The starting design is a nanobody that lies across helices of a putative transcriptional regulator from Enterobacteriaceae. All structures and outcomes here are computed, with none measured in a lab.

The target sequence: MQREDVLGEALKLLELQGIANTTLEMVAERVDYPLDELRRFWPDKEAILYDALRYLSQQIDVWRRQLMLDETQTAEQKVAGTLSGVIGVR

The starting nanobody: QVQLVETGGGLVQAGGSLRLSCAASGNIFNIVRVGWYRQAPGKQRELVAAINPEGETAYADSVQGRFTISRDNAKNAVYLQMNSLTPEDTAVYFCNAIELLSIITLRTEHYWGQGTQVTVSS

Backbone model:
């Protein structure tokens, strides 16, 4: 279980139902991970949401740079782009 | 919904200059990039130049130093100044805008103008 995968799922919950309706237990269920183990990294809802929003900010910065990239891409770059779990293409 | 209208295309001799304009209207508040693409017959459409809301620009290697993208926020317009034109620059030029639809999922939508023909004669 990568940290980024957990934060990504927390962001999806935020989008679906908002801050008030999102709990740490819901994030744990969504990633199929024990709540007690998750709390070792994020003791409460505020902690995980803070980190999720910081992660989002970093993803936005990466994405913004990609929008301005040279469109001549190698086959290796194209494959990497299609495997991104956060990027919704189209 | 975003509408894009290109103007400024035409016929020009090699070594000459043209200035393309792209006027944007509609719900433009979430546009995160405006760019110019071109497509020559039998070739794939390629990004030529792009500009973002912060004013940062990017150019294809083939036009670097000859083309300049700029914007006028008061007019909601983006321009492509094309200098030192060669026959290889002959193409239909399209204005493109990218709207950010969701900041969380980074989902986007592309809008395209109808295109304007640029023909560079020897």
């Amino acid at each position: 279980m990568q940290r980024e995968d957990v934060l990504g799922e927390a962001l999806k919950l935020l989008e679906l139902q908002g801050i008030a309706n999102t709990t740490l237990e819901m994030v744990a269920e969504r990633v199929d991970y024990p709540l007690d183990e998750l709390r070792r990294f994020w003791p409460d809802k505020e902690a995980i949401l803070y980190d999720a929003l910081r992660y989002l900010s970093q993803q936005i910065d990466v994405w913004r740079r990609q929008l301005m990239l040279d469109e001549t891409q190698t086959a290796e770059q194209k494959v990497a782009g299609t495997l991104s779990g956060v990027i919704g293409v189209r | 919904q975003v509408q894009l209208v290109e103007t400024g295309g035409g016929l020009v001799q090699a070594g000459g200059s043209l200035r393309l304009s792209c006027a944007a209207s509609g719900n433009i508040f979430n546009i995160v990039r405006v760019g110019w693409y071109r497509q020559a017959p039998g070739k794939q459409r390629e990004l030529v130049a792009a500009i973002n809301p912060e004013g940062e620009t990017a150019y294809a290697d083939s036009v670097q130093g000859r083309f300049t993208i700029s914007r006028d926020n008061a007019k909601n317009a983006v321009y492509l100044q094309m200098n030192s034109l060669t026959p290889e620059d002959t193409a239909v030029y399209f204005c493109n805008a990218i709207e950010l639809l969701s900041i969380i999922t980074l989902r986007t939508e592309h809008y395209w103008g109808q295109g304007t023909q640029v023909t560079v004669s020897s």

Residues are numbered sequentially along each chain, not by an antibody scheme. The nanobody's CDR3 loop reaches two parts of the target: Ser102 and Ile104 sit by target Leu11 and Glu15, while Leu100, Ile103, Leu106 and Thr108 cover target Ile60 and Trp63. In CDR1, Val32 meets target Trp63 and Leu67, and Arg33 hydrogen-bonds to the Leu67 backbone. Asn52 and Ala58 in CDR2 rest against target Met68.

## Serine at 29

What does F29S do, given that Phe29 in CDR1 has no lasting contact with the target? The modelled interaction gets stronger, and this design becomes the current lead. Ser29 makes no steady contact either, but the pose shifts and binder Leu106 now reaches target Gln59 and Ile60. Any benefit is probably indirect, perhaps through how CDR1 sits.

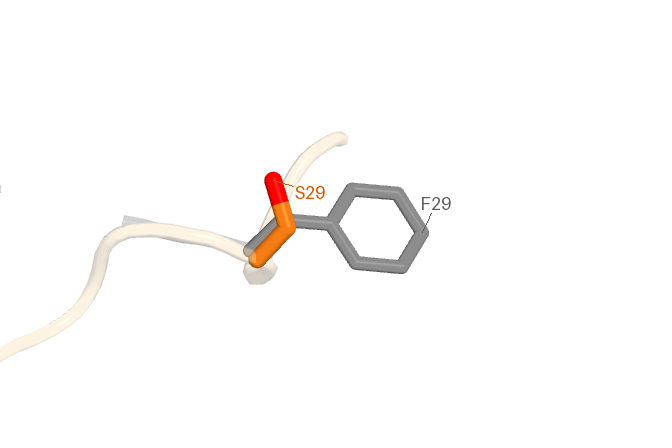
F29S with the old binder laid onto the new pose, the old side chain gray and the new one orange; no target residue, blue in these close-ups, is near enough to draw. The close-ups each come from a single predicted structure, whose polar contacts are dashed; a bond that most other predictions lack is treated as absent in the text.

## Leucine at 59, valine at 106

How does Y59L + L106V fare? Tyr59 in CDR2 only grazes target Thr72, while Leu106 in CDR3 lies against target Gln59, Ile60 and Trp63. The modelled interaction weakens, so neither change is kept. No reliable pose emerges. Valine may be too short to span that surface, though the two changes cannot be separated.

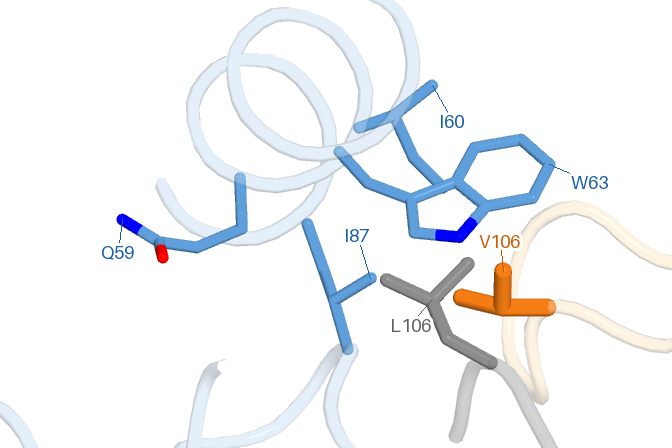
L106V beside target Gln59, Ile60, Trp63 and Ile87.

## Glycine at 102

Ser102 in CDR3 hydrogen-bonds to target Glu15, so what happens with S102G? The modelled interaction gets weaker, and the current lead stays. The prediction cannot place the nanobody with confidence. Glycine removes the hydroxyl and loosens the backbone, which may be costly in the loop as it stands here.

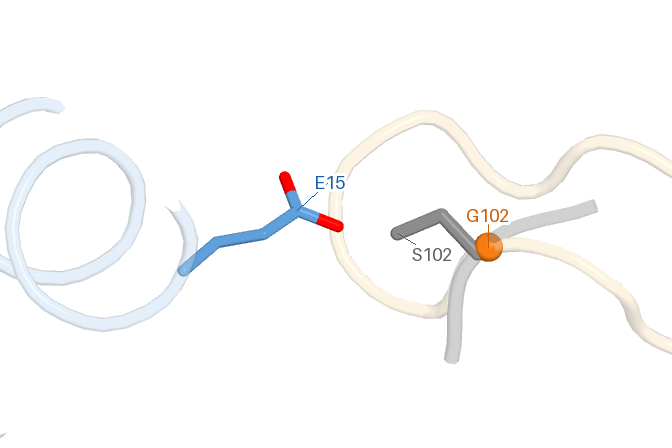
S102G next to target Glu15.

## Proline at 33

What about R33P? Arg33 hydrogen-bonds to the backbone of target Leu67 and lies along Leu67, Met68 and Glu71. The modelled interaction becomes much weaker, and the change is dropped. With no dependable pose to inspect, the likely reason is that proline has neither arginine's reach nor its hydrogen-bond donors.

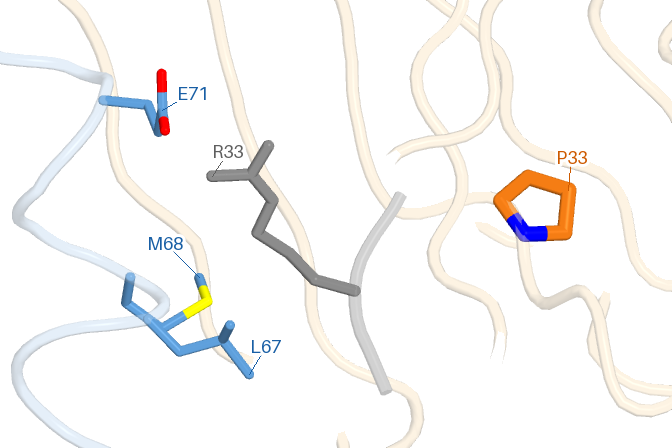
R33P laid onto the earlier pose, with target Leu67, Met68 and Glu71.

## Phenylalanine at 104

Ile104 in CDR3 touches target Leu11, Leu14 and Glu15; how does I104F compare? The modelled interaction gets much stronger, and the current lead now carries F29S + I104F. Phe104 keeps those neighbours and adds target Leu53. As the pose shifts, binder Leu106 reaches target Leu56 and Ser102 loses its hydrogen bond to Glu15. The longer, flat ring probably fills the space among the target's leucines more completely.

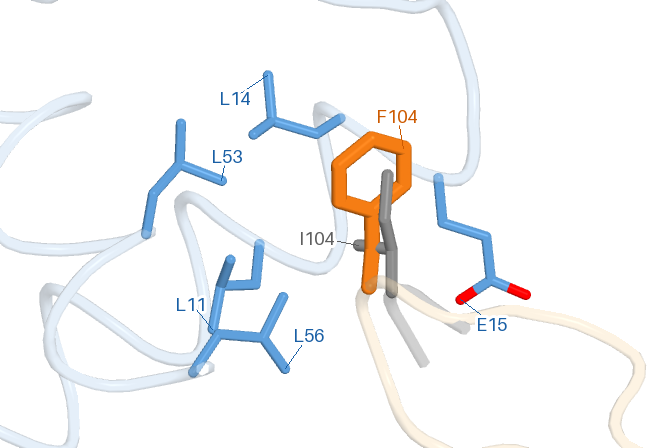
I104F among target Leu11, Leu14, Glu15, Leu53 and Leu56.

## Isoleucine at 33, arginine at 104

What comes of R33I + F104R? These replace the arginine bonded to target Leu67 and the ring among the target's leucines. The result is a far weaker modelled interaction, and both are discarded. The design finds no convincing pose. Either change could be responsible: isoleucine cannot make the side-chain hydrogen bond, and arginine brings a charge to a largely oily patch.

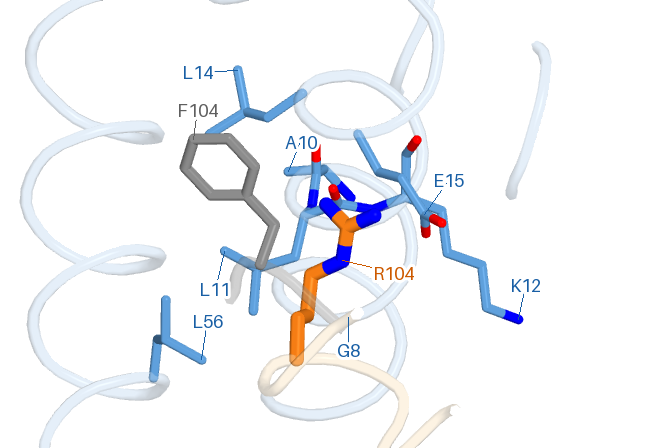
F104R laid onto the earlier pose, near target Leu11, Lys12, Leu14, Glu15 and Leu56.

## Valine at 52, isoleucine at 104

And N52V + F104I? Asn52 rests against target Met68, and Phe104 reaches as far as target Leu53. The modelled interaction weakens sharply, leaving the current lead in place. The binding position is uncertain. Undoing the earlier gain at 104 may account for much of this, so the pair says little about Val52.

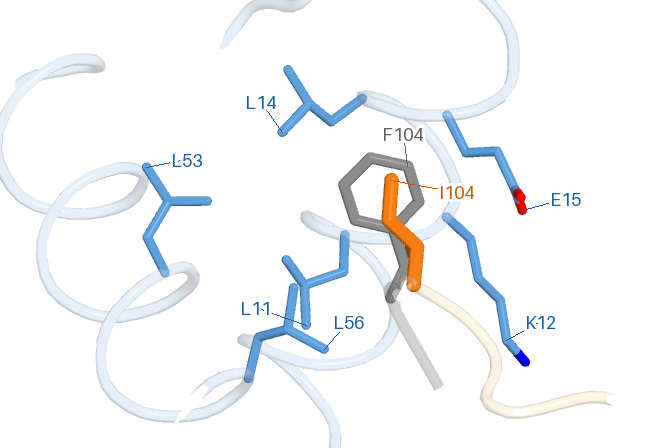
F104I with target Leu11, Lys12, Leu14, Glu15, Leu53 and Leu56.

## Leucine at 50, isoleucine at 108

Ala50 in CDR2 touches target Met68, and Thr108 in CDR3 now just brushes target Trp63. What follows from A50L + T108I? The modelled interaction gets much weaker, and the pair is set aside. Leu50 still meets Met68 and Ile108 settles against Trp63, but the pose moves. Binder Phe104 trades target Leu53 for Leu56, and Ser102 and Thr105 lose their packing against target Glu15 and Lys12. Added bulk at either site may lever CDR3 out of position.

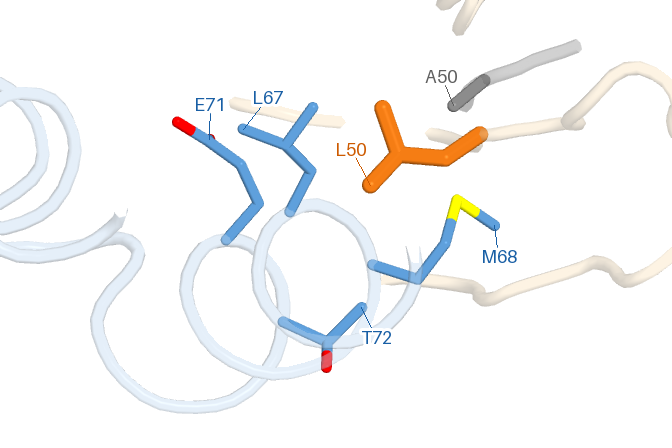
A50L beside target Leu67, Met68, Glu71 and Thr72.

## Isoleucine at 102

In the current lead, Ser102 simply leans against target Glu15. Does S102I suit that spot? The modelled interaction is weaker, so serine stays. Ile102 still touches Glu15, and in the shifted pose binder Thr108 gains target Trp63 while Leu106 loses target Leu56. A bulky hydrocarbon is plausibly an awkward neighbour for a carboxylate.

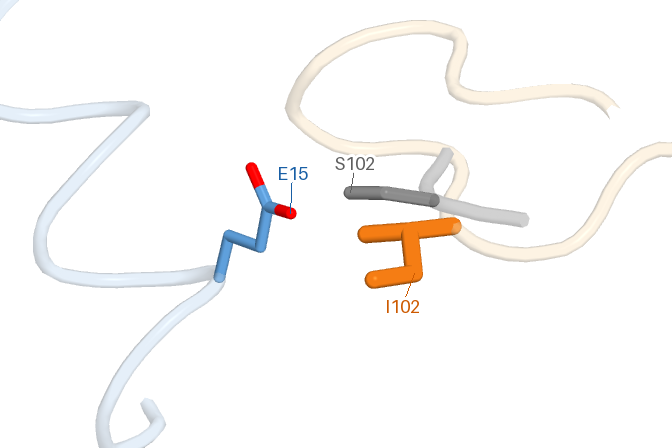
S102I next to target Glu15.

## Valine at 104

What does F104V do where the ring meets target Leu11, Leu14, Glu15 and Leu53? It greatly weakens the modelled interaction and is not kept. Val104 touches Leu11, Lys12 and Glu15 but misses Leu14 and Leu53. Binder Ser102 regains its hydrogen bond to Glu15, while Thr105 loses its own, along with its contact with Lys12. Valine seems too short to reach the deeper leucines.

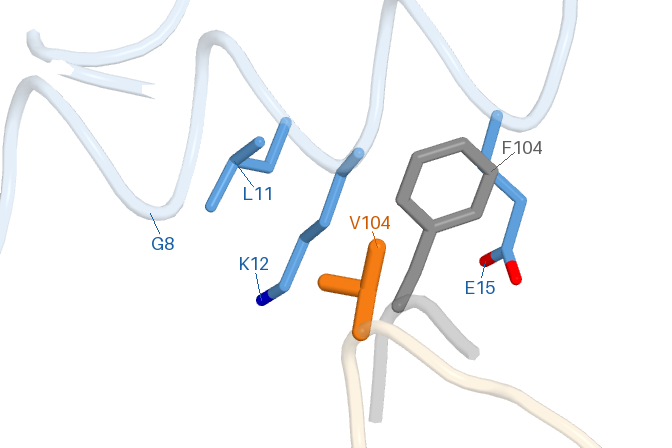
F104V with the old binder laid onto the new pose, near target Gly8, Leu11, Lys12 and Glu15.

## Aspartate at 57, tyrosine at 108

How does T57D + T108Y play out? Thr57 in CDR2 only skims target Met68, as Thr108 does target Trp63. The modelled interaction ends up much weaker, and the current lead holds. Asp57 remains peripheral and Tyr108 lies against Trp63. The pose shifts, with binder Ser102 bonding to target Glu15 and Val32 losing target Leu67. These contacts don't explain so large a drop, although this is another pair in which added contact at 108 brings no overall gain.

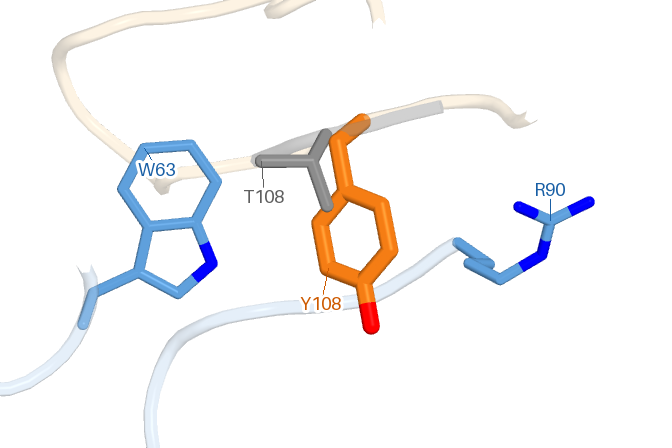
T108Y beside target Trp63 and Arg90.

## Tyrosine at 33

Can R33Y stand in for an arginine that bonds to the target's Leu67 backbone and touches Met68? The modelled interaction is far weaker, so Arg33 remains. No pose can be trusted. Tyrosine can donate a hydrogen bond, but it is uncharged and its rigid ring may not aim the donor where flexible arginine does.

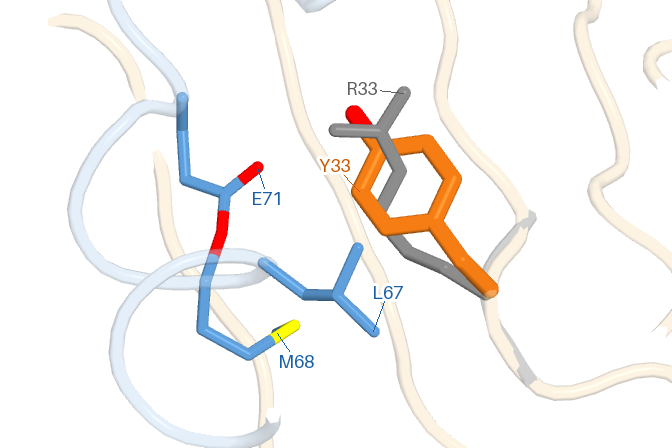
R33Y laid onto the earlier pose, with target Leu67, Met68 and Glu71.

## Leucine at 51, glycine at 102

What happens with I51L + S102G? Ile51 in CDR2 has only a glancing contact with target Met68, and Ser102 rests against target Glu15. The modelled interaction strengthens, and both changes join the current lead.

Leu51 stays marginal, but the pose shifts and the backbones of binder Gly102, Phe104 and Thr105 now hydrogen-bond to Glu15. Thr105's side-chain bond and binder Arg107's salt bridge to that glutamate are lost. Glycine may let the loop curl its backbone NH groups around the carboxylate. Since S102G weakened the modelled interaction earlier, any benefit seems to depend on context, perhaps Phe104 or Leu51, and neither new change can take the credit alone.

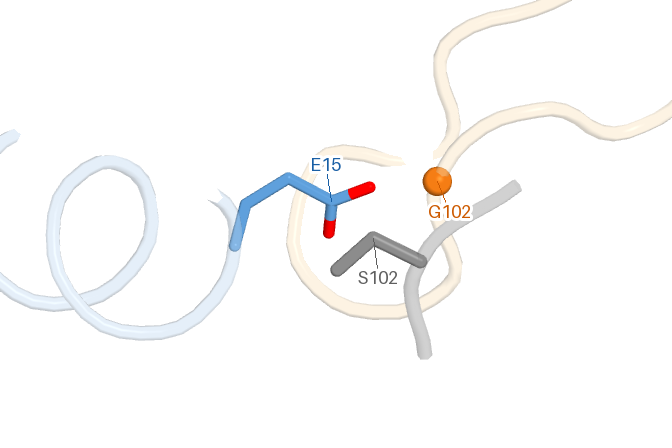
S102G beside target Glu15.

## Asparagine at 105

Thr105 in CDR3 contacts target Lys12 and Glu15 and bonds to Glu15 through its backbone. What does T105N make of this? The modelled interaction gets much weaker, and threonine is retained. Asn105 hardly reaches target Glu15 and Arg90. The nanobody shifts, gaining contacts with target Leu56, Ile60 and Leu67, while its framework residues Tyr37 and Leu47 lose target Asp70. Threonine's compact, branched shape may help hold the turn around Glu15.

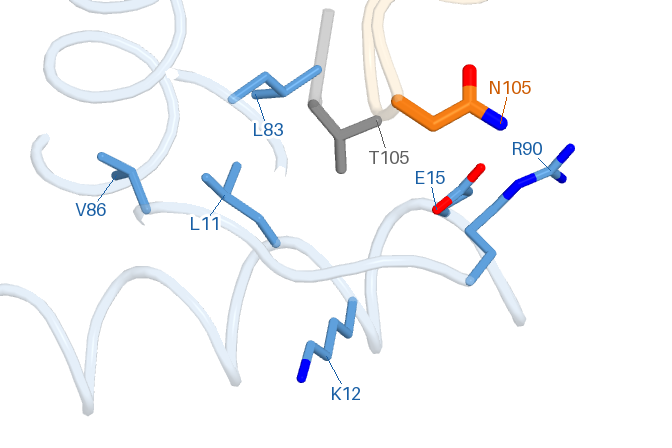
T105N near target Leu11, Lys12, Glu15, Leu83, Val86 and Arg90.

## Phenylalanine at 33

What of R33F, now that Arg33 forms a salt bridge with target Asp70 as well as meeting Leu67 and Met68? The modelled interaction weakens greatly, and the change is rejected. The nanobody has no well-defined placement. Phenylalanine offers neither charge nor a side-chain donor, and every replacement tried here suggests that this site needs arginine's long, polar reach.

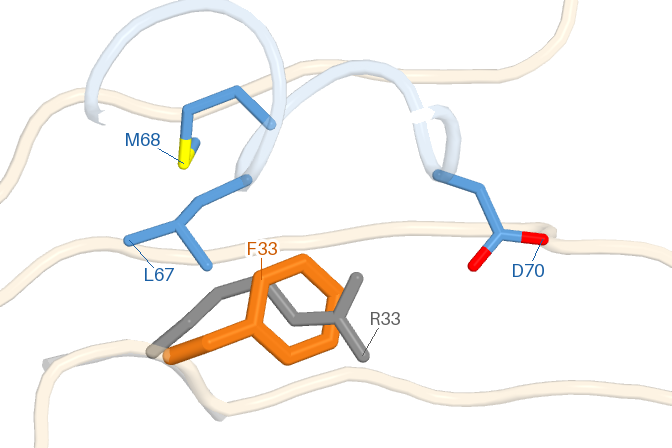
R33F laid onto the earlier pose, with target Leu67, Met68 and Asp70.

## Tyrosine at 104

Phe104 contacts target Leu11, Leu14, Glu15 and Leu53, with a backbone bond to Glu15. Does F104Y make a difference? The modelled interaction is about the same, so the current lead keeps phenylalanine. Tyr104 preserves all those contacts, though the pose shifts and binder Tyr37 loses target Asp70. The ring appears to be what matters, with the hydroxyl tolerated.

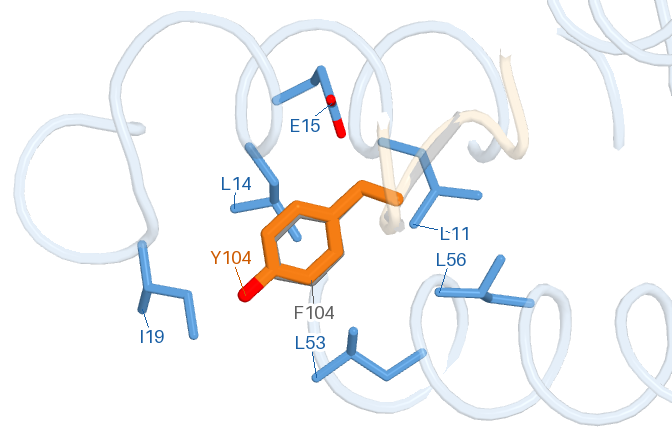
F104Y among target Leu11, Leu14, Glu15, Ile19, Leu53 and Leu56.

## Proline at 52

Asn52 lies against target Met68, so how does N52P fare? A much weaker modelled interaction results, and the change is left behind. Pro52 still touches Met68, but binder Ala50 no longer does, and Tyr37 loses target Asp70. Binder Arg33 gains packing with target Leu67 and Thr105 a bond to Glu15. Proline may distort CDR2; the lost Asp70 contact is unlikely to be the whole reason, since F104Y tolerates that loss.

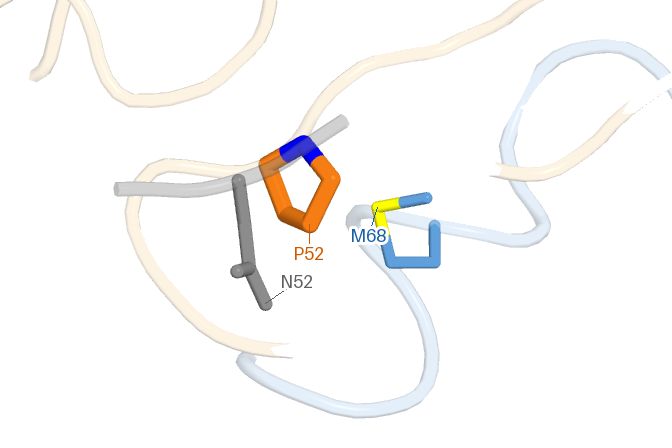
N52P next to target Met68.

## Isoleucine at 104

What does F104I do by itself, replacing the ring that spans target Leu11, Leu14, Glu15 and Leu53? The modelled interaction gets far weaker, and Phe104 stays. The prediction settles on no clear pose. Like valine, isoleucine probably cannot fill the space that a ring does.

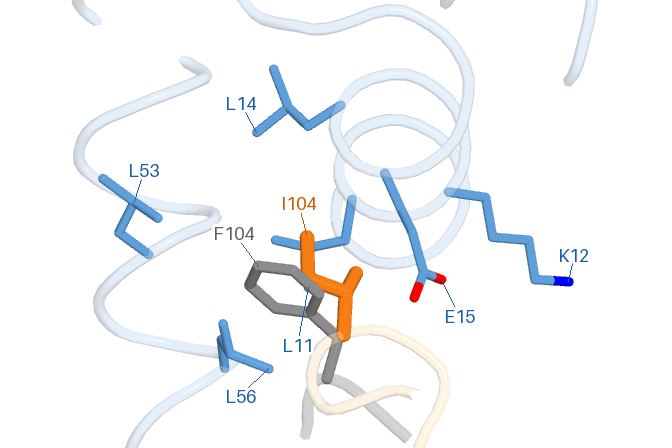
F104I near target Leu11, Lys12, Leu14, Glu15, Leu53 and Leu56.

## What this target wants

The best design carries F29S + I51L + S102G + I104F. Its modelled interaction is much stronger than the starting design's, and its predicted interface is moderately confident.

Its sequence: QVQLVETGGGLVQAGGSLRLSCAASGNISNIVRVGWYRQAPGKQRELVAALNPEGETAYADSVQGRFTISRDNAKNAVYLQMNSLTPEDTAVYFCNAIELLGIFTLRTEHYWGQGTQVTVSS

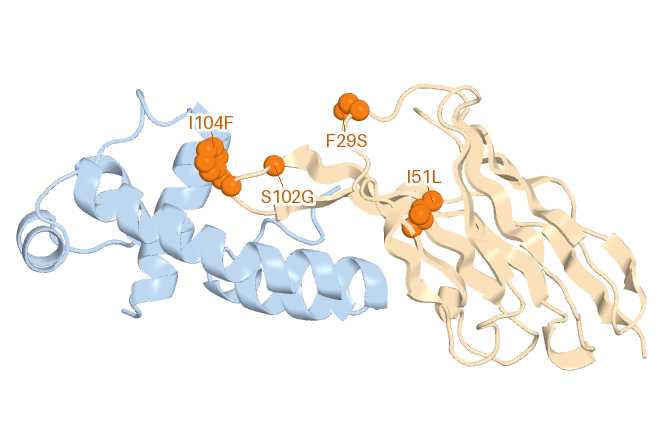
The whole final complex, with the target pale blue, the binder pale orange and the side chains that differ from the start as orange spheres.

The predictions favor an aromatic ring at binder position 104, phenylalanine or tyrosine, set among target Leu11, Leu14 and Leu53. Around target Glu15, they favor a loop that offers backbone hydrogen bonds from positions 102 to 105, with threonine at 105. Glycine at 102 belongs to that arrangement, but is favored only in the company of Leu51 and Phe104.

At the other end of the site, they favor arginine at binder position 33, which reaches the target's Leu67 backbone and Asp70. Between these anchors, the binder's hydrophobic Val32, Ile98, Leu100 and Leu106 cover target Leu56, Trp63 and Leu67. Its small Ala50, Asn52 and Ala58 surround target Met68, and its Glu54 pairs with target Arg64, though most of these supporting positions are never changed alone.

The predictions argue against replacing Arg33, putting a short aliphatic side chain at 104, or using isoleucine at 102, asparagine at 105 or proline at 52. Extra bulk at 50 or 108 and a shorter side chain at 106 also look unpromising, although those are seen only in paired changes.